Interviewer: The target is bacterial RNA polymerase sigma-70 factor: MRFIGVPKELLLRCQQGDEGAFEALYQTIQADLYGLLWAILRNHDDVTETMQECLIRIFRHIKGLREQEHFPAWLTRLAVNQARTHLKHRRSNPVSFFQFDAGDEHTEEAAGATIAAEGTNPVANAIAREQRRELERAIGKLTPRQRAAIVLYEIEDMSLAEVANALGCSVGAVKFHLFSARRRLRVLLRGLSLTEGKRP

The starting minibinder is: SREERYEERIREFRREIKRIEKLIVSPAFKIANLGDDDVEERERLSKELSKYMKELLSVQEKLRELMRERERDRERDR

Predicted structure:
Amino acid sequence: MRFIGVPKELLLRCQQGDEGAFEALYQTIQADLYGLLWAILRNHDDVTETMQECLIRIFRHIKGLREQEHFPAWLTRLAVNQARTHLKHRRSNPVSFFQFDAGDEHTEEAAGATIAAEGTNPVANAIAREQRRELERAIGKLTPRQRAAIVLYEIEDMSLAEVANALGCSVGAVKFHLFSARRRLRVLLRGLSLTEGKRP
Amino acid sequence: SREERYEERIREFRREIKRIEKLIVSPAFKIANLGDDDVEERERLSKELSKYMKELLSVQEKLRELMRERERDRERDR
């Protein structure tokens, strides 16, 4: 599980608003946070911007963390959600960015996340626009753990043990999340070959 | 030794990263504590934060390059 090395006393000081504790927290988590966001975003500029957003949300919301031992799962969920939001913003353009701020509850934010929205890879760009929209909707219906598991294992090519560590669960749980995610995507995307995108 | 020189250079880059991270944390902390009415201050701090994040990325790229160089030297010395 990533982020498990963070001292509980450090988290308590952060919850008390200690700015020096936030410096120590950032130094402790930044490499793991970067790696997790990279696994999802696959773009250094996007990761840097998303880390900025993550920092602000961590500092604002860490007071709501009741159990320090839940910090790894809490931060993983926060990071995955921020990455998903960032992908929605990038795809939606500046206009959508302002709309997101004004009416986010009506934008159905869960429908927006995409794994490969831009042409950083010619193969990824071969996906038809309609198939991409359907994939985005299907991914939005996955649980956060299912989505993160798919991204980290299928796209980032991390080992099952590495994914389990990143998500704070067992290898068996990762296998279950992957199985469940693939099955869900197959149902949602029937008529497309994306669930069989792992070519023989 | 050469390994000691690499370790010294790595420490220097990590010190620089730590310095920039201190510059990042303060505006992020201030933004987190701003009220809804502080639009101009939030925008100013966001600009400052973005500037330091870009600088951090540049230094991190240099450190990654140094780490790759050390790894190649270790393979050559085996």

Designer: All structures and binding outcomes here are computer predictions, not measurements.

Interviewer: Binder Met53, in the second helix, rests against target Met51 and Gln52. How does Met53 to Leu change binding?

Designer: It leaves predicted binding about as is, so the starting design remains the current lead. The binder shifts, and leucine meets target Thr48, Glu49 and Gln52. Either hydrophobic side chain seems to serve.

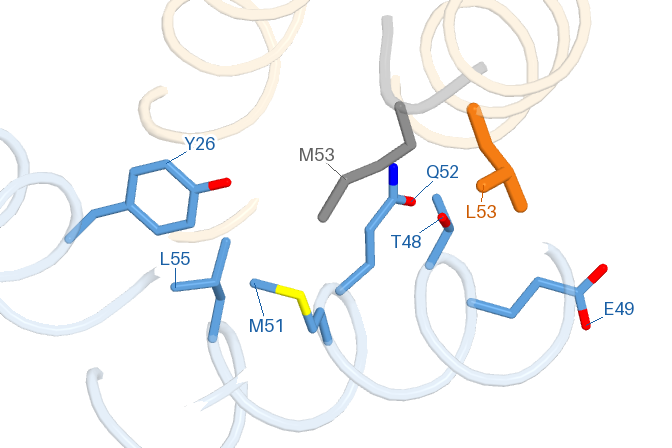
Binder Met53 to Leu near target Thr48, Glu49, Met51 and Gln52, with the old side chain gray, the new orange and target residues blue. The close-ups each come from a single predicted structure, whose polar contacts are dashed; the text follows the consensus of the predictions, so the two can differ.

Interviewer: Binder Phe29, in the first helix, contacts target Glu19, Phe22 and Phe59, while binder Gln60 hydrogen-bonds to target Gln30. Could Phe29 to Tyr with Gln60 to Arg boost binding?

Designer: Yes, a boost is predicted, and this becomes the current lead. Tyrosine keeps the packing and adds a hydrogen bond to the target's Gly17 backbone, while arginine still bonds to Gln30. Either change could be responsible.

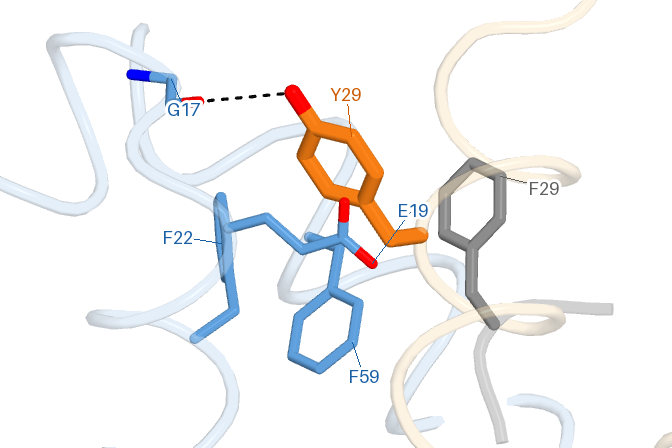
Binder Phe29 to Tyr beside target Gly17, Glu19, Phe22 and Phe59.

Interviewer: Binder Ser50 grazes target Gln52, and binder Glu75 has no lasting contact. Would Ser50 to Gln with Glu75 to Asn disrupt binding?

Designer: Yes, modelled binding weakens, so neither stays. Both positions engage the target as little as before. Binder Glu21 loses its packing against target Gln30, but the cause is unclear.

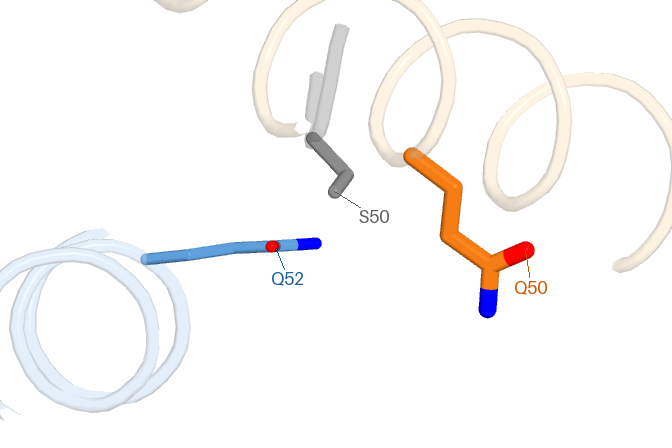
Binder Ser50 to Gln near target Gln52.

Interviewer: Binder Lys18 brushes target Gln27, and binder Val25 nestles against target Phe22, Glu23, Tyr26 and Phe59. Binder Tyr29 and Arg60 make the contacts already described. What is your verdict on Lys18 to Gln, Val25 to Met, Tyr29 to Lys and Arg60 to His together?

Designer: Very unfavourable; predicted binding falls sharply and the mutant is dropped. It has no reliable placement on the target. Trading a ring for a charge beside the target's phenylalanines may be costly, as may lengthening Val25, but no change is isolated.

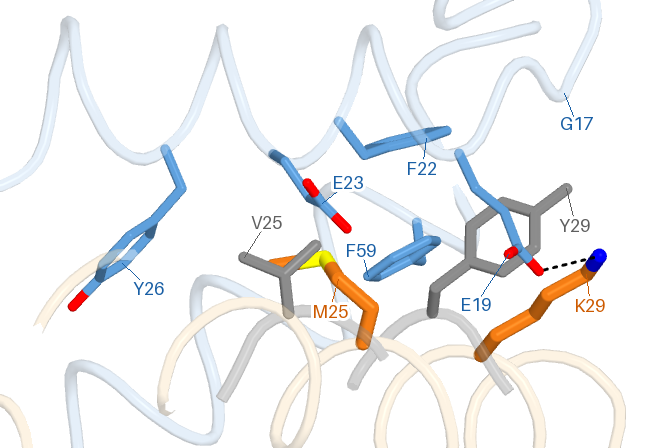
Binder Val25 to Met and Tyr29 to Lys near target Phe22, Tyr26 and Phe59.

Interviewer: Binder Ile24 lightly touches target Tyr26 and Leu55. Should Ile24 to Met, with the noncontacting Glu75 to Ile, keep, gain or lose binding?

Designer: It is expected to lose a great deal, so the current lead stands. Neither new residue holds a contact. Isoleucine may fit better than flexible methionine, though such slight contacts hardly explain the loss.

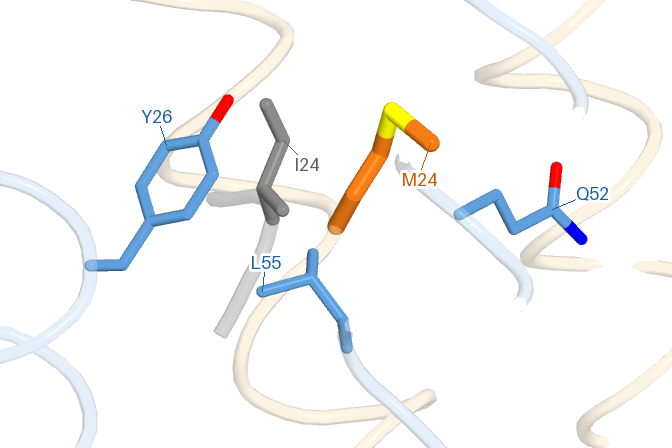
Binder Ile24 to Met near target Tyr26, Gln52 and Leu55.

Interviewer: Binder Ser46, in the second helix, only skims target Gln52. Does Ser46 to Thr hurt or help?

Designer: It helps in the prediction, giving a new current lead. Threonine still only skims Gln52, but binder Ser50 now hydrogen-bonds to that residue. The added methyl group may subtly adjust the local fit.

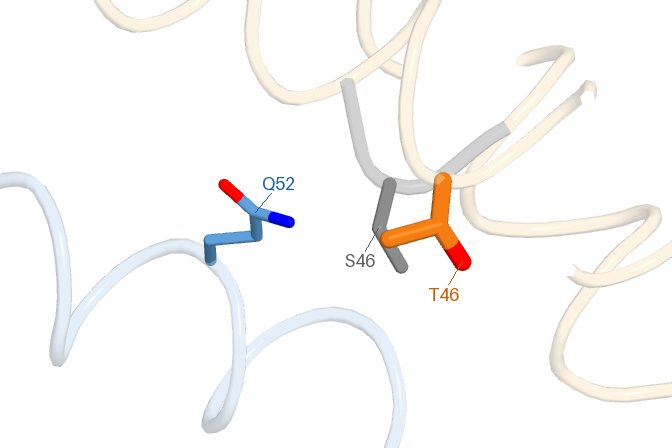
Binder Ser46 to Thr near target Gln52.

Interviewer: Binder Ala28 sits against target Phe59, while binder Arg68 has no stable partner. What does Ala28 to Met with Arg68 to Gln do?

Designer: It severely erodes predicted binding, and both are discarded. No dependable binding arrangement emerges. Methionine probably crowds a space suited to alanine, although the other change may contribute.

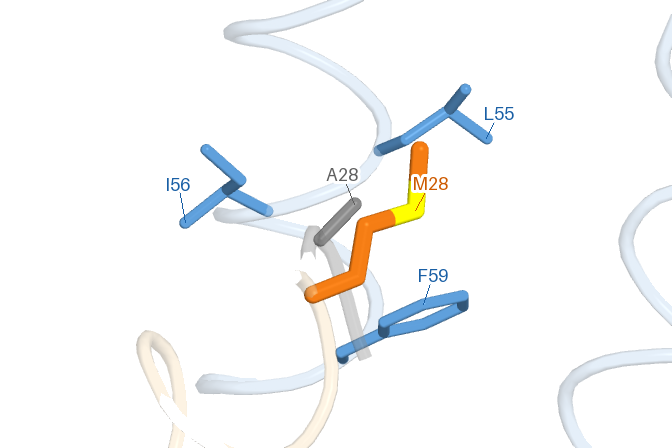
Binder Ala28 to Met near target Leu55, Ile56 and Phe59.

Interviewer: Binder Val25 lies against the target's aromatic patch, and binder Arg64 against target His44. Could Val25 to Asn with Arg64 to Asn strengthen binding?

Designer: No, predicted binding is greatly reduced, and the current lead holds. The binder's placement becomes uncertain. A polar amide plausibly suits those rings poorly. Both Val25 replacements accompany large losses, though neither comes alone.

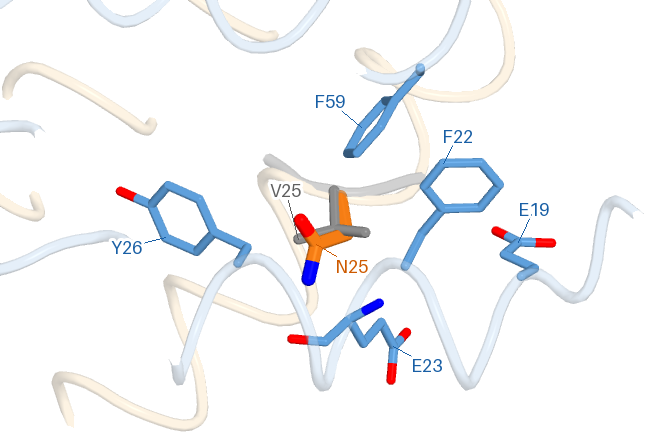
Binder Val25 to Asn near target Phe22, Glu23, Tyr26 and Phe59.

Interviewer: Binder Glu61, in the second helix, makes no consistent contact. Would Glu61 to Phe disturb binding?

Designer: Yes, computed binding declines, so this mutant is set aside. The ring finds no partner either, leaving the decline unexplained.

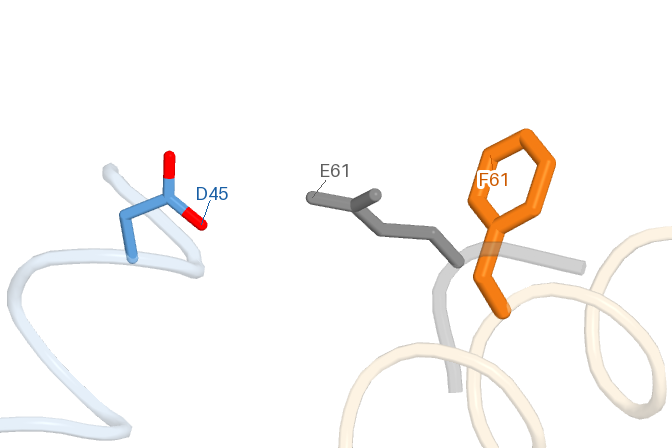
Binder Glu61 to Phe near target Asp45.

Interviewer: Binder Glu21 packs against target Tyr26 and hydrogen-bonds to it and Gln27. Binder Leu56 grazes Tyr26, while the binder's loop residue Asp37 and Glu61 lack contacts. How do you judge Glu21 to Asn, Asp37 to Gly, Leu56 to Ser and Glu61 to Phe together?

Designer: Favourably; predicted binding rises, and all four enter the current lead. The binder repositions. Asn21 keeps its Tyr26 packing and bonds to target Gln27 and Gln30, and Ser56 also bonds to Gln30. Binder Met53 reaches target Tyr26 and binder Leu57 reaches target Tyr34, though the Ser50 bond disappears. Gly37 and Phe61 have no steady partners. Small polar groups may suit these glutamines, but credit belongs to the combination.

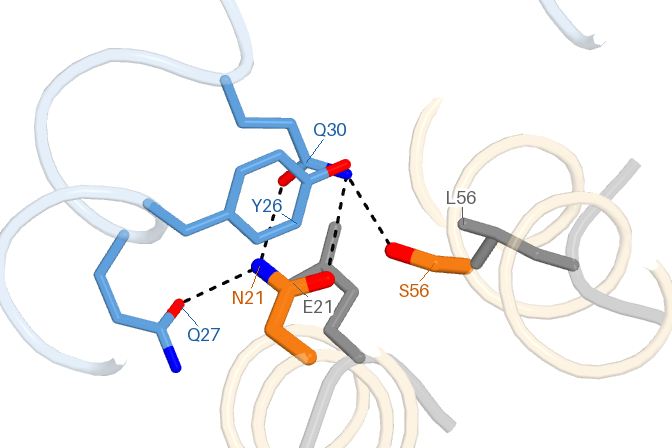
Binder Glu21 to Asn and Leu56 to Ser beside target Tyr26, Gln27 and Gln30.

Interviewer: Binder Arg5 and Phe13, in the first helix, make no lasting target contact. Would Arg5 to Glu with Phe13 to Tyr keep, gain or lose binding?

Designer: It is predicted to keep it, leaving the current lead unchanged. Neither replacement engages the target, which probably explains why.

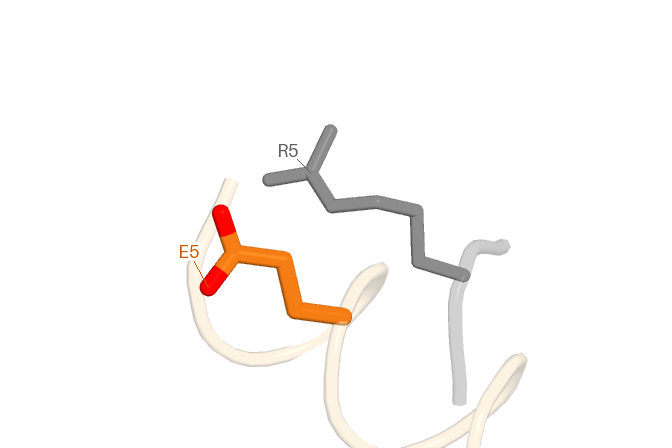
Binder Arg5 to Glu, with no target residue close enough to draw.

Interviewer: Does Arg5 to Glu alone, at that noncontacting position, hurt or help?

Designer: Neither, by prediction, so it is not adopted. Binder Tyr29 regains a contact with target Glu19, but the reversed charge seems too remote to matter.

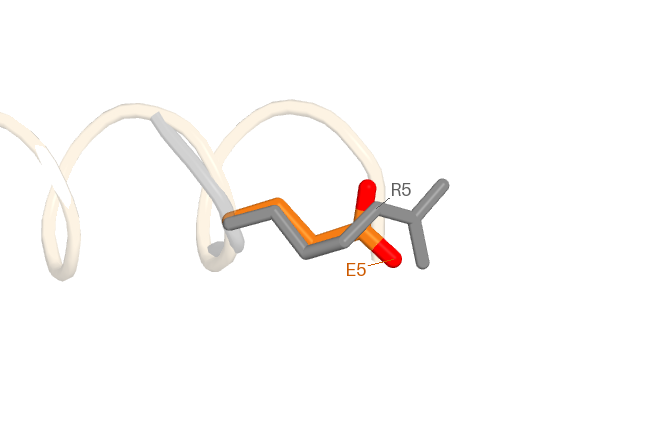
Binder Arg5 to Glu, with the old binder overlaid on the new pose and no target residue near enough to show.

Interviewer: Binder Asn21 engages target Tyr26, Gln27 and Gln30, and binder Arg42 lies near a like charge, the target's Arg60. How does Asn21 to Gly with Arg42 to Glu affect binding?

Designer: Modelled binding stays about level, and the current lead remains. Glycine gives up the hydrogen bonds, and binder Ser56 loses its own. Glu42 removes the like-charge pairing without gaining a partner. These effects may cancel, or each may be small.

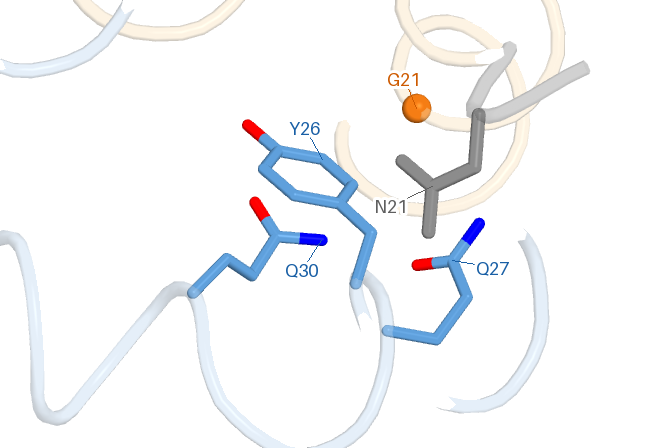
Binder Asn21 to Gly near target Tyr26, Gln27 and Gln30.

Interviewer: Binder Tyr29 now rests on target Phe22 and Phe59, binder Ser50 brushes target Gln52, and binder Glu43 and Arg64 lack steady contacts. Could Tyr29 to Phe, Glu43 to Ile, Ser50 to Phe and Arg64 to Lys improve binding?

Designer: No, predicted binding drops, so none is kept. Phe29 retains the aromatic packing and adds target Glu19, Phe50 meets target Thr48, Glu49 and Gln52, and Lys64 touches target Thr114. Ile43 stays unengaged. A bulky ring may suit the polar surroundings of position 50 poorly, but added contacts alone cannot explain the drop.

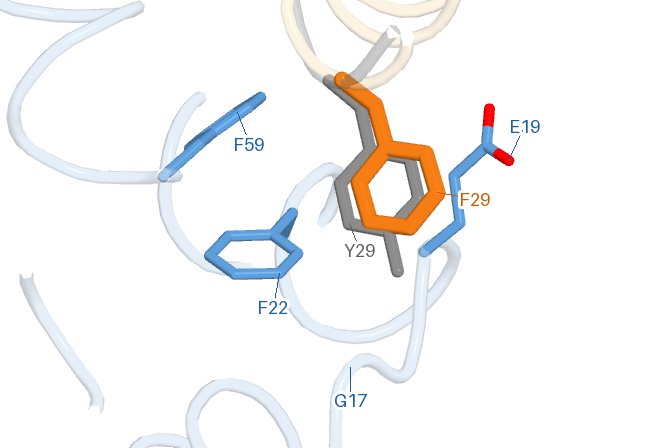
Binder Tyr29 to Phe near target Gly17, Glu19, Phe22 and Phe59, with the old binder overlaid on the new pose.

Interviewer: Binder Arg60 hydrogen-bonds to target Gln30, and binder Met67 has no regular contact. Would Arg60 to Phe with Met67 to Glu disrupt binding?

Designer: No, computed binding looks undisturbed, and the current lead stays. Phe60 lies against target Ala31, Glu67 finds no partner, and binder Ser50 bonds to target Gln52 again. These new contacts may offset the lost hydrogen bond.

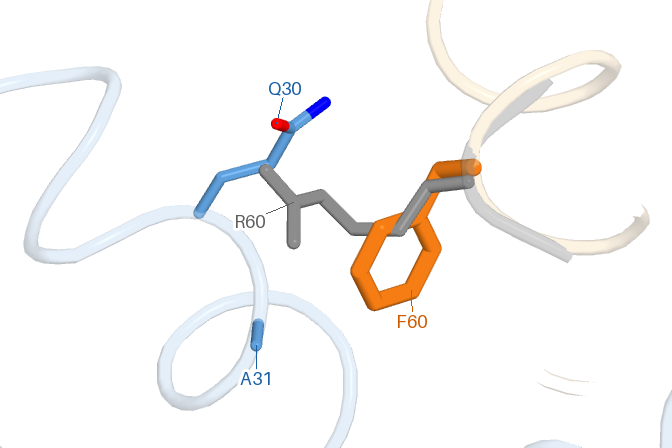
Binder Arg60 to Phe near target Gln30 and Ala31, with the old binder overlaid on the new pose.

Interviewer: Which design is best overall?

Designer: The one carrying Glu21 to Asn, Phe29 to Tyr, Asp37 to Gly, Ser46 to Thr, Leu56 to Ser, Gln60 to Arg and Glu61 to Phe. Its predicted binding is far better than the starting design's: SREERYEERIREFRREIKRINKLIVSPAYKIANLGDGDVEERERLTKELSKYMKESLSVRFKLRELMRERERDRERDR

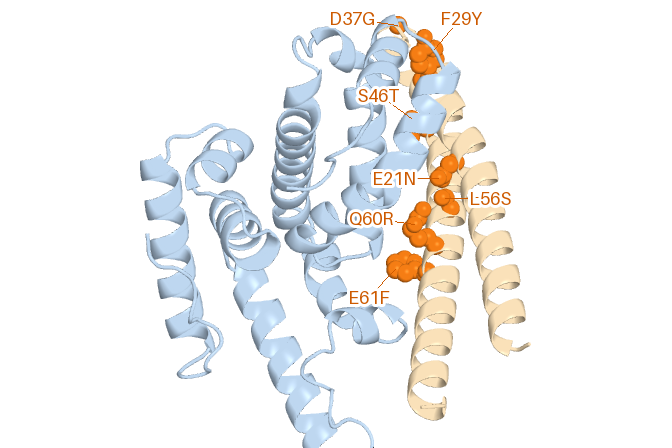
The final complex, with the target pale blue, the binder pale orange and side chains differing from the start as orange spheres.

Interviewer: What does this target want from a binder?

Designer: The predictions favor compact hydrophobic residues and an aromatic ring against target Phe22 and Phe59, supplied by binder Val25, Ala28, Tyr29 and Ala32. The Ala32 backbone also hydrogen-bonds to target Arg60. Binder Ile24 meets target Tyr26, binder Ile31 and Leu49 cover target Ile56, and binder Met53 and Leu57 add hydrophobic packing around target Thr48 and Met51.

Near target Gln27 and Gln30, they favor polar partners such as binder Asn21, Ser56 and Arg60, though these hydrogen bonds appear replaceable. Threonine is preferred to serine at binder position 46.

The changes to avoid, judging from combined mutants, are enlarging binder positions 28 or 50, replacing Ile24 with methionine, lengthening Val25 or making it polar, and putting a charge at 29.